The starting design was a 79-residue minibinder that laid two helices and an N-terminal loop against its target, a cystatin domain-containing protein from Brassicaceae. All structures and binding changes described here came from computation, and none was measured in the lab.

Target sequence: MPSPIGSDVPPSPKREKVEETTSDDSDDDYYEQLEFFNQEMRKGGGYEIDFSKFRNCFDWQSLDLDDIEMADENRDLMAMLSNRALAKLNDENGTSLELGKILRANFHPSAGSTYYISFEVNDPSDGNQTKPYQAVVFHHFAGNVRVRSCNPKPPSS

Starting binder sequence: EDFYNADKFSDEELEEIFKRFLKYYKKYAKEADYMEADDLKEMIEFGEFYLRVADEKGMDPPKETRKNIKILKKALKKR

Modelled complex:
């Protein structure tokens, strides 16, 4: 049986154009990476991150909602945080939006963790229509929750 | 809201909370100009909680803790 795996080419970027090699991990390189990271984050708002673009992700991570051991715990936490955000939004607007599916979440450390959560919402007062929403929620080490924002997802470009 | 009540925590829990905070606090002072205002506020609140607990328990916080709180406050004022 043929083996389709060719491994006679080691993993190497073959773009050996002439370039200045700097092995300096100075503050300038750090701040250049930080600036690039923040520019990209502003485009996606923290909800959709292509982590492969960055040499340094500044401790941001995606939450693995399908992890073999942790999926139930991770999804339950995201549901709790998203329900807190929806409760605040419903109170402010006099609505009754209900949480649907959790779609994805990214987070970074803080005095706990700050979560950027993408989820679906069902609106019982509008034919139970499903709509994408997103929220930023701070979850303190002590278990306290502070909702920073909860909004419909903006239209995609 | 009483996020920062030391009586809610055992001494072991406080030690772990402060250990994680100190690891990240230096980082955030360095990155302060890029942080969202709410992140700055939360880190300042936590730093002041740490200083309060340290005072109540007669502990000496690292010297740079007060300096780092100042850096975060200065960054917040720019917002």
């Amino acid at each position: 049986m043929p083996s389709p795996i060719g491994s006679d080419v080691p993993p190497s970027p073959k773009r050996e154009k002439v370039e200045e090699t700097t092995s300096d991990d100075s503050d300038d390189d750090y701040y250049e990476q930080l600036e690039f990271f923040n520019q990209e984050m502003r485009k996606g708002g923290g909800y959709e991150i292509d982590f492969s673009k960055f040499r340094n992700c500044f401790d941001w991570q995606s939450l693995d909602l399908d992890d073999i051991e942790m999926a139930d715990e991770n999804r339950d936490l995201m549901a709790m945080l998203s329900n807190r955000a929806l409760a605040k939004l419903n109170d402010e607007n006099g609505t009754s939006l209900e949480l649907g599916k959790i779609l994805r979440a990214n987070f970074h450390p803080s005095a706990g963790s700050t979560y950027y959560i993408s989820f679906e919402v069902n609106d019982p007062s509008d034919g139970n229509q499903t709509k994408p929403y997103q929220a930023v929620v701070f979850h303190h080490f002590a278990g306290n929750v502070r909702v920073r924002s909860c909004n419909p997802k903006p239209p995609s470009s | 809201e009483d996020f920062y009540n030391a009586d809610k925590f055992s001494d072991e829990e406080l030690e772990e909370i402060f250990k994680r905070f100190l690891k990240y606090y230096k980082k955030y002072a360095k990155e302060a100009d890029y942080m969202e205002a709410d992140d700055l506020k939360e880190m300042i609140e936590f730093g002041e909680f740490y200083l309060r607990v340290a005072d109540e328990k007669g502990m000496d916080p690292p010297k740079e803790t007060r300096k780092n709180i100042k850096i975060l406050k200065k960054a917040l004022k720019k917002r």

The binder's F3, Y4 and F9, in the loop, lay against the target's strand and loop residues between F138 and R146. In helix 1, I17 and R20 leaned on target F141, Y24 and Y28 met target P109, and K27 paired with target D59. Further along, binder K30, E31 and Y34 faced the target helix spanning Y30 to N38. Helix 2 set its D39, E42 and E45 against target R146 and R148, while its M43 and F46 covered target S110 and A111. Each step mutated the reference, meaning the best binder so far, and was judged against it.

The first step, E42->D in helix 2, was predicted to be tolerated. Glutamate had rested on target F138 and formed a salt bridge with target R148. The shorter aspartate gave up the ring contact but paired with both R146 and R148, apparently an even trade. The starting design remained the reference.

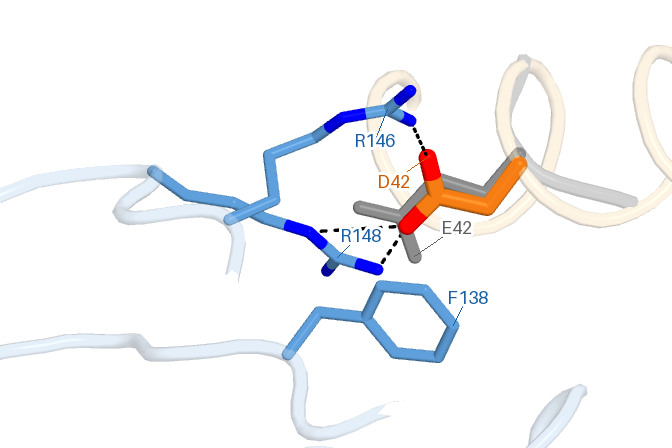
E42->D with target F138, R146 and R148, the old side chain in gray, the new one in orange and the target's residues in blue. Throughout, dashed lines are the polar contacts of just the one model drawn; the text follows the consensus of the predictions, so the two can differ.

K8->P + D39->R was predicted to weaken binding and was dropped. Binder K8, in the loop, had only grazed target N144, and proline made no lasting contact. At position 39, arginine found hydrogen bonds to target H108 and the P109 backbone, but the salt bridge to target R148 was gone, although binder D38 picked one up. A positive charge near that arginine could have been costly, as could a stiffer loop; the step did not separate them.

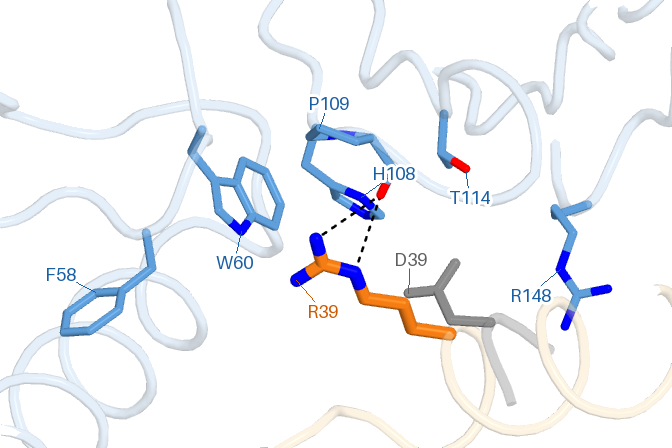
D39->R among target F58, W60, H108, P109, T114 and R148.

With E45->Q, predicted affinity was essentially unchanged, and the reference stayed. The neutral amide lost the salt bridge from helix 2 to target R146 and merely brushed that residue, while binder F46 gained a contact with target F141. This ion pair seemed dispensable.

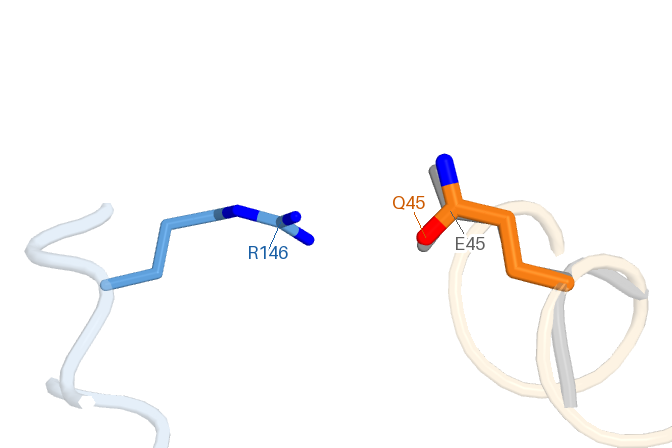
E45->Q beside target R146.

K30->N + Y34->F, both in helix 1, left the modelled interaction about as strong and was not kept. Binder K30 had lain against target Y30 and Y31, whereas N30 made a backbone hydrogen bond to Y31. Phenylalanine at 34 lost the hydrogen bond to target E35 but still covered target L34, E35 and N38, suggesting that the ring mattered more than its hydroxyl.

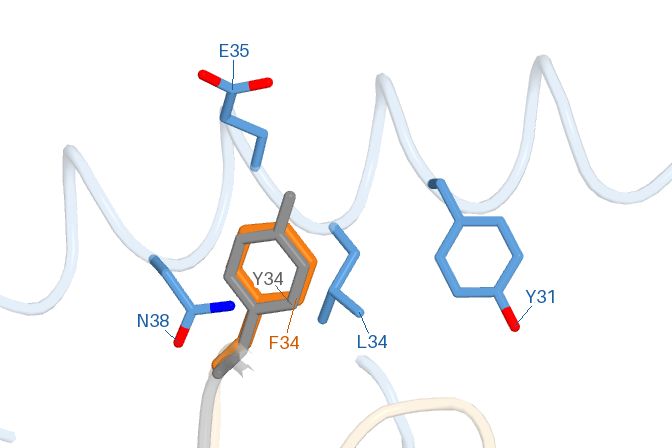
Y34->F against target Y31, L34, E35 and N38.

Next came K27->T, which was predicted to be neutral. Lysine had reached from helix 1 to form a salt bridge with target D59, while the short threonine only skimmed target Y30. Exposed ion pairs often yield little, because both charges must shed water to meet, and that may have applied here. Lysine was retained.

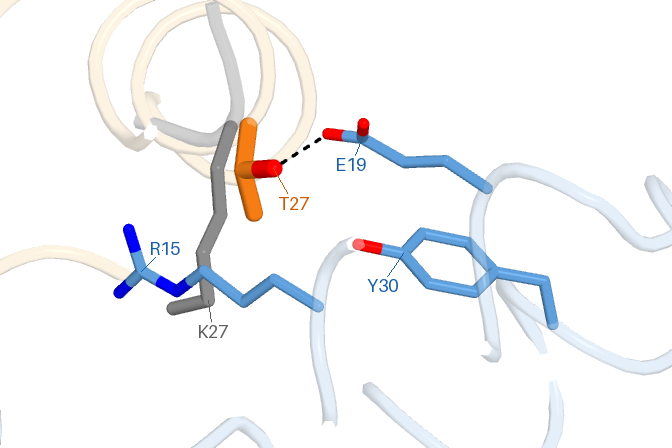
K27->T with target R15, E19 and Y30.

At the same position, K27->M made no appreciable difference to predicted binding. Methionine preserved lysine's side-on contact with target D59 without its charge, a further sign that the salt bridge was optional. The reference did not change.

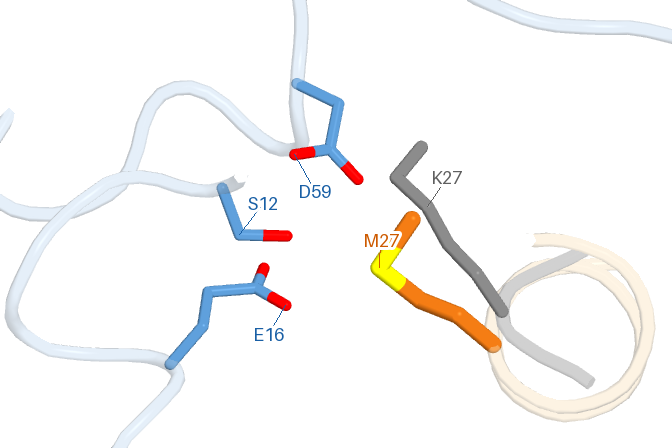
K27->M with target S12, E16 and D59.

I17->W was predicted to stabilize the complex by a large margin. Isoleucine, in helix 1, had touched only target F141, whereas tryptophan spread across both F141 and A142. A broad indole can bury more of such a nonpolar loop than a small branched side chain, which plausibly explained the gain. The binder also resettled: its Y24 reached target D59, its D39 hydrogen-bonded to target T114, and its Y28 bonded to the backbone of target S110 in place of P109. This design became the reference.

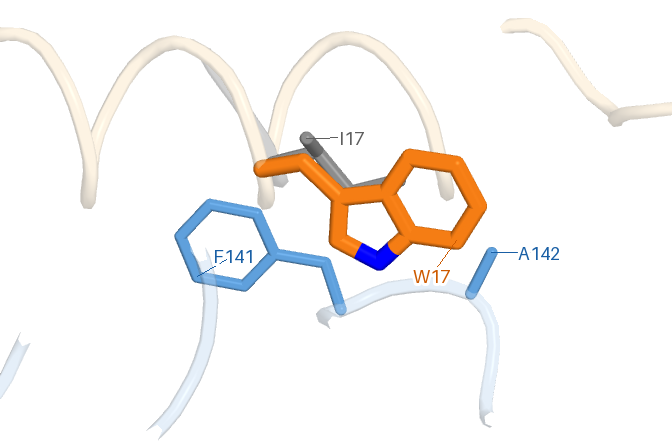
I17->W against target F141 and A142.

One position earlier, E16->W lowered predicted affinity and was discarded. Neither glutamate nor tryptophan kept a consistent contact with the target, although the binder's placement changed. The contacts did not explain the loss, but this tryptophan evidently had no target surface to cover.

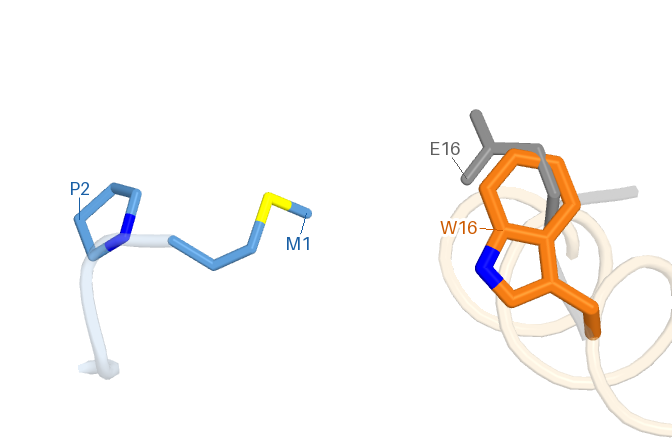
E16->W with target M1 and P2.

W17->I + Y25->L was predicted to be damaging, so W17 stayed. The restored isoleucine held target F141 but lost A142, and binder position 25 stood clear of the target with either side chain. The binder moved, and its Y24 left target D59. Since tryptophan alone had brought a large gain, its removal was the likelier cause, though L25 was not tested separately.

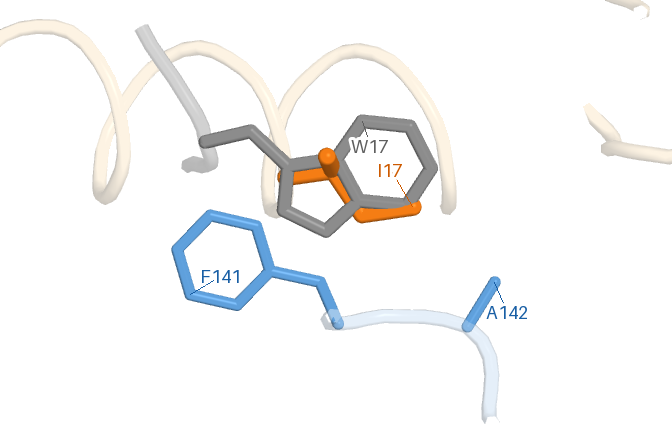
W17->I beside target F141 and A142.

Predicted binding held steady with E31->N, which was not adopted. Glutamate, in helix 1, had hydrogen-bonded to target Y30 and touched target L34 and F58. Asparagine lost F58 but kept the other interactions, so a neutral polar group appeared to serve as well as the acid.

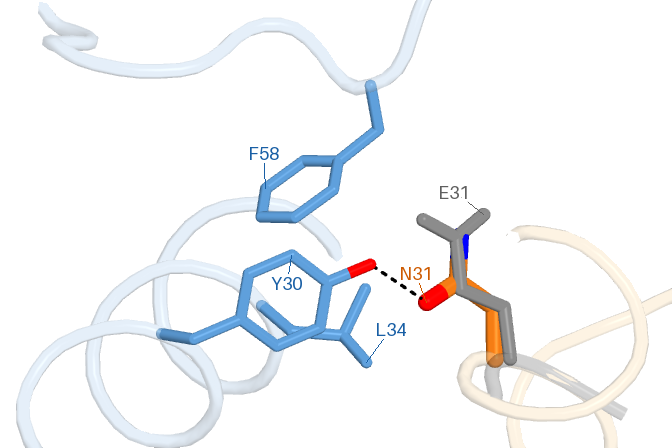
E31->N with target Y30, L34 and F58.

Under K23->E + M43->H, the modelled interaction got much weaker, and the pair was rejected. Binder position 23 had no regular target partner before or after its charge was reversed. In helix 2, histidine lay against target S110 as methionine had, but the binder shifted, parting its Y28 from S110 and breaking the bond from its D39 to target T114. A rigid polar ring may have fitted less well than flexible methionine, or the added acid may have disturbed helix 1; neither mutation was tried alone.

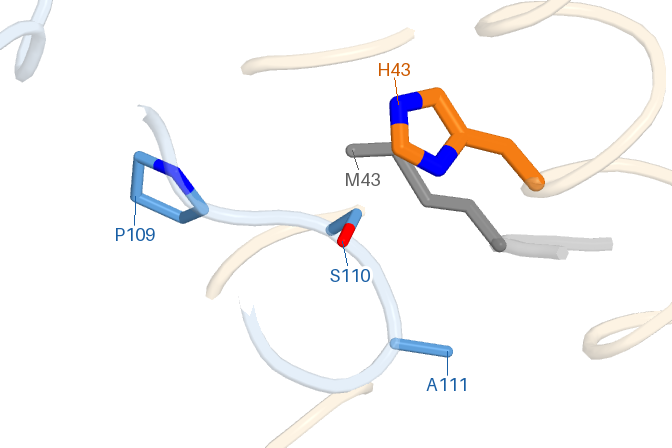
M43->H beside target P109, S110 and A111.

E16->L was predicted to destabilize the complex and was set aside. Leucine, like the glutamate it replaced, did not engage the target, and binder Y28 switched from target S110 back to the P109 backbone. Both hydrophobic replacements at 16 had now lowered predicted affinity, hinting that the binder preferred a charged residue there for reasons the contacts did not reveal.

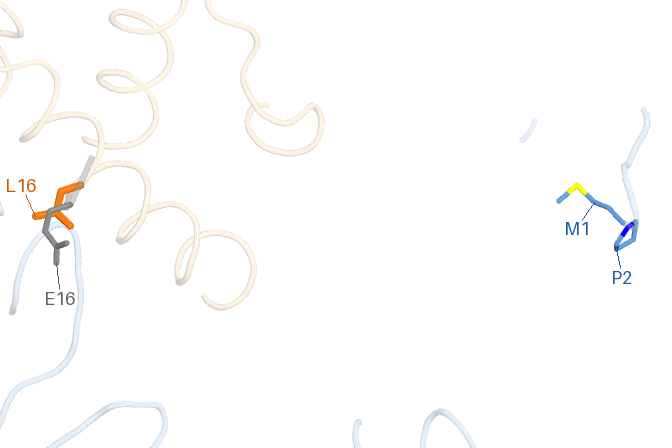
E16->L with target M1 and P2.

Predicted affinity was lower with Y28->L. Tyrosine had extended from helix 1 to lie against target S110 and hydrogen-bond to its backbone. Leucine, shorter and without a hydroxyl, lost touch with the target. The binder also moved, breaking the contacts of its Y24 with target D59 and its D39 with target T114. Tyrosine probably helped to seat the helix against this loop, and it was retained.

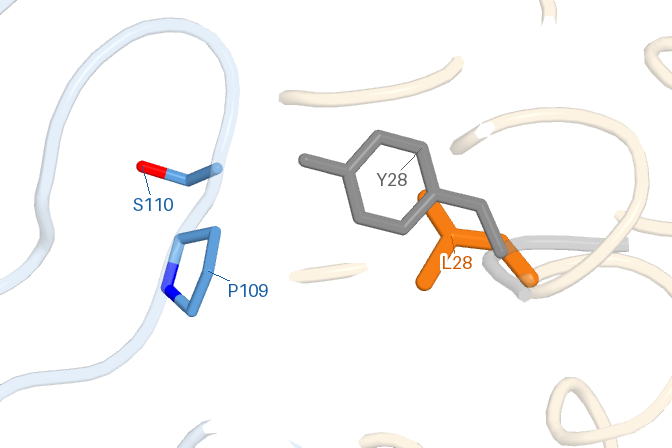
Y28->L beside target P109 and S110.

K27->R was predicted to be tolerated, leaving the reference as it was. In that design, lysine had touched target F58 and hydrogen-bonded to its backbone as well as pairing with target D59. Arginine kept only the salt bridge. Binder Y28 again switched from target S110 to P109, this time without apparent cost, so either backbone partner seemed acceptable.

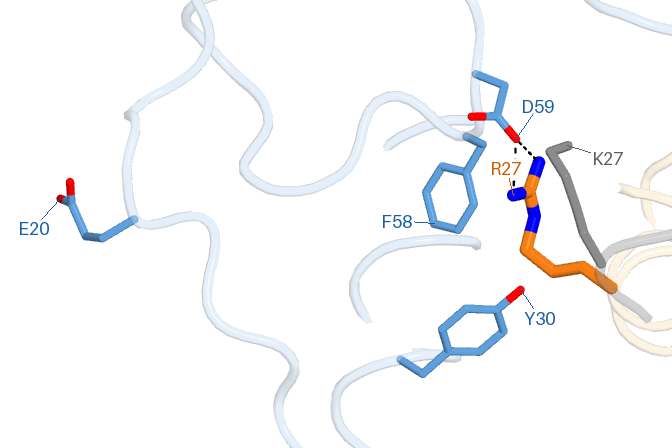
K27->R with target E20, Y30, F58 and D59.

The modelled interaction was no stronger or weaker with R20->L, which was not carried forward. Leucine rested on target F141 just as arginine had. This helix 1 position probably contributed through its hydrocarbon portion, with little need for the positive charge.

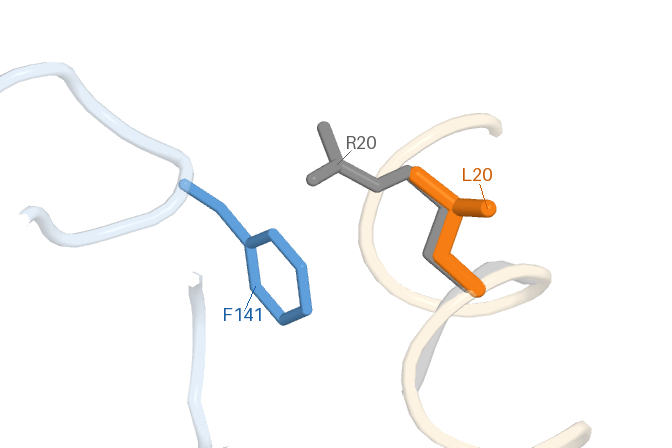
R20->L against target F141.

D39->A + E45->R, both in helix 2, was predicted to weaken binding severely and was abandoned. Binder D39 had hydrogen-bonded to target H108 and T114 and paired with target R148, whereas alanine made only glancing contact with target S110. At 45, a salt bridge to target R146 gave way to two positive charges close together, and the binder changed position. As E45->Q had been tolerated, the missing ion pair at 45 was an unlikely explanation. The lost D39 network, the new repulsion or both were more plausible.

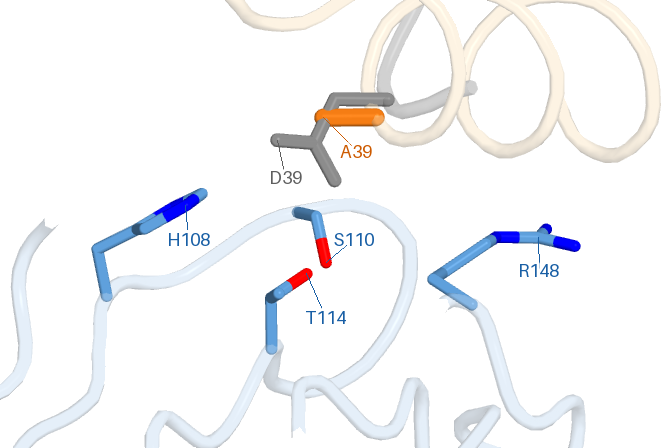
D39->A with target H108, S110, T114 and R148.

For R20->N + E31->H, predicted affinity fell, and the reference stood. Asparagine still touched target F141, though it offered that ring less nonpolar surface. Histidine stayed against target L34 and F58 but lacked the hydrogen bond to target Y30 that both glutamate and asparagine had made at position 31. The binder shifted, taking its Y24 off target D59. Either mutation could have been responsible.

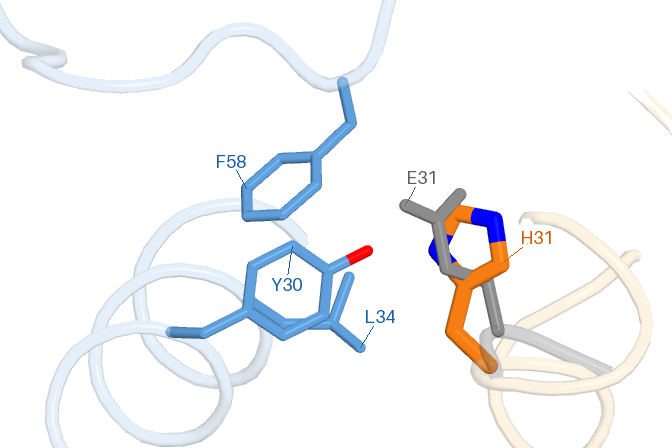
E31->H with target Y30, L34 and F58.

Y25->L + K27->N was predicted to be advantageous, and the pair entered the reference. Binder position 25 again stayed out of the interface. At 27, asparagine replaced lysine's salt bridge and F58 contacts with a hydrogen bond to target D59. The binder adjusted so that its Y28 bonded to the target's P109 backbone, and its Y34 exchanged the hydrogen bond to target E35 for a backbone one with target R42. The shorter amide may have let helix 1 settle better, or leucine may have altered the binder's own structure, but neither could be credited alone.

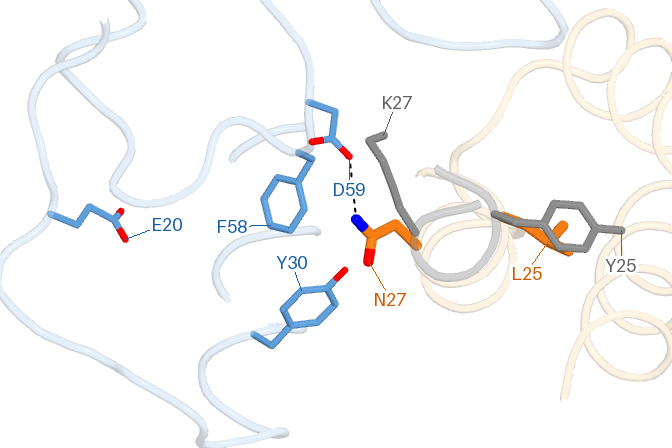
K27->N + Y25->L with target E20, Y30, F58 and D59.

The best design overall therefore carried I17->W + Y25->L + K27->N. Its predicted binding was far stronger than that of the start, and its interface was modelled with confidence.

Final binder sequence: EDFYNADKFSDEELEEWFKRFLKYLKNYAKEADYMEADDLKEMIEFGEFYLRVADEKGMDPPKETRKNIKILKKALKKR

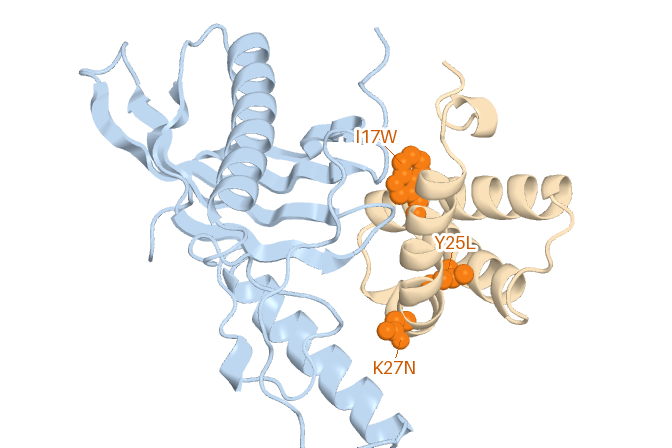
The whole final complex, with the target in pale blue, the binder in pale orange and the side chains that differ from the start as orange spheres.

The predictions most clearly favored broad nonpolar cover for the target's F141 and A142. Binder W17 supplied it, joined in the final model by F9, R20, F21 and F46, with F3 and Y4 on nearby target H140. They also favored tyrosine over leucine at binder 28, where it could hydrogen-bond to the backbone of target P109 or S110. The target's H108, T114, R146 and R148 appeared to suit acids at binder 39 and 42, with an acid or a neutral amide at 45. Facing the target's helix, designs fared well with a hydrogen bond from binder 31 to target Y30 and an aromatic ring at binder 34. Binder 27, opposite target D59, accepted varied side chains and needed no positive charge; the best design paired asparagine there with L25.

The predictions disfavored shrinking W17 or Y28 and placing hydrophobic residues at binder 16. On the less certain evidence of paired mutations, they also argued against removing D39, putting arginine at 39 or 45 near the target's own arginines, and combining E23 with H43 or N20 with H31.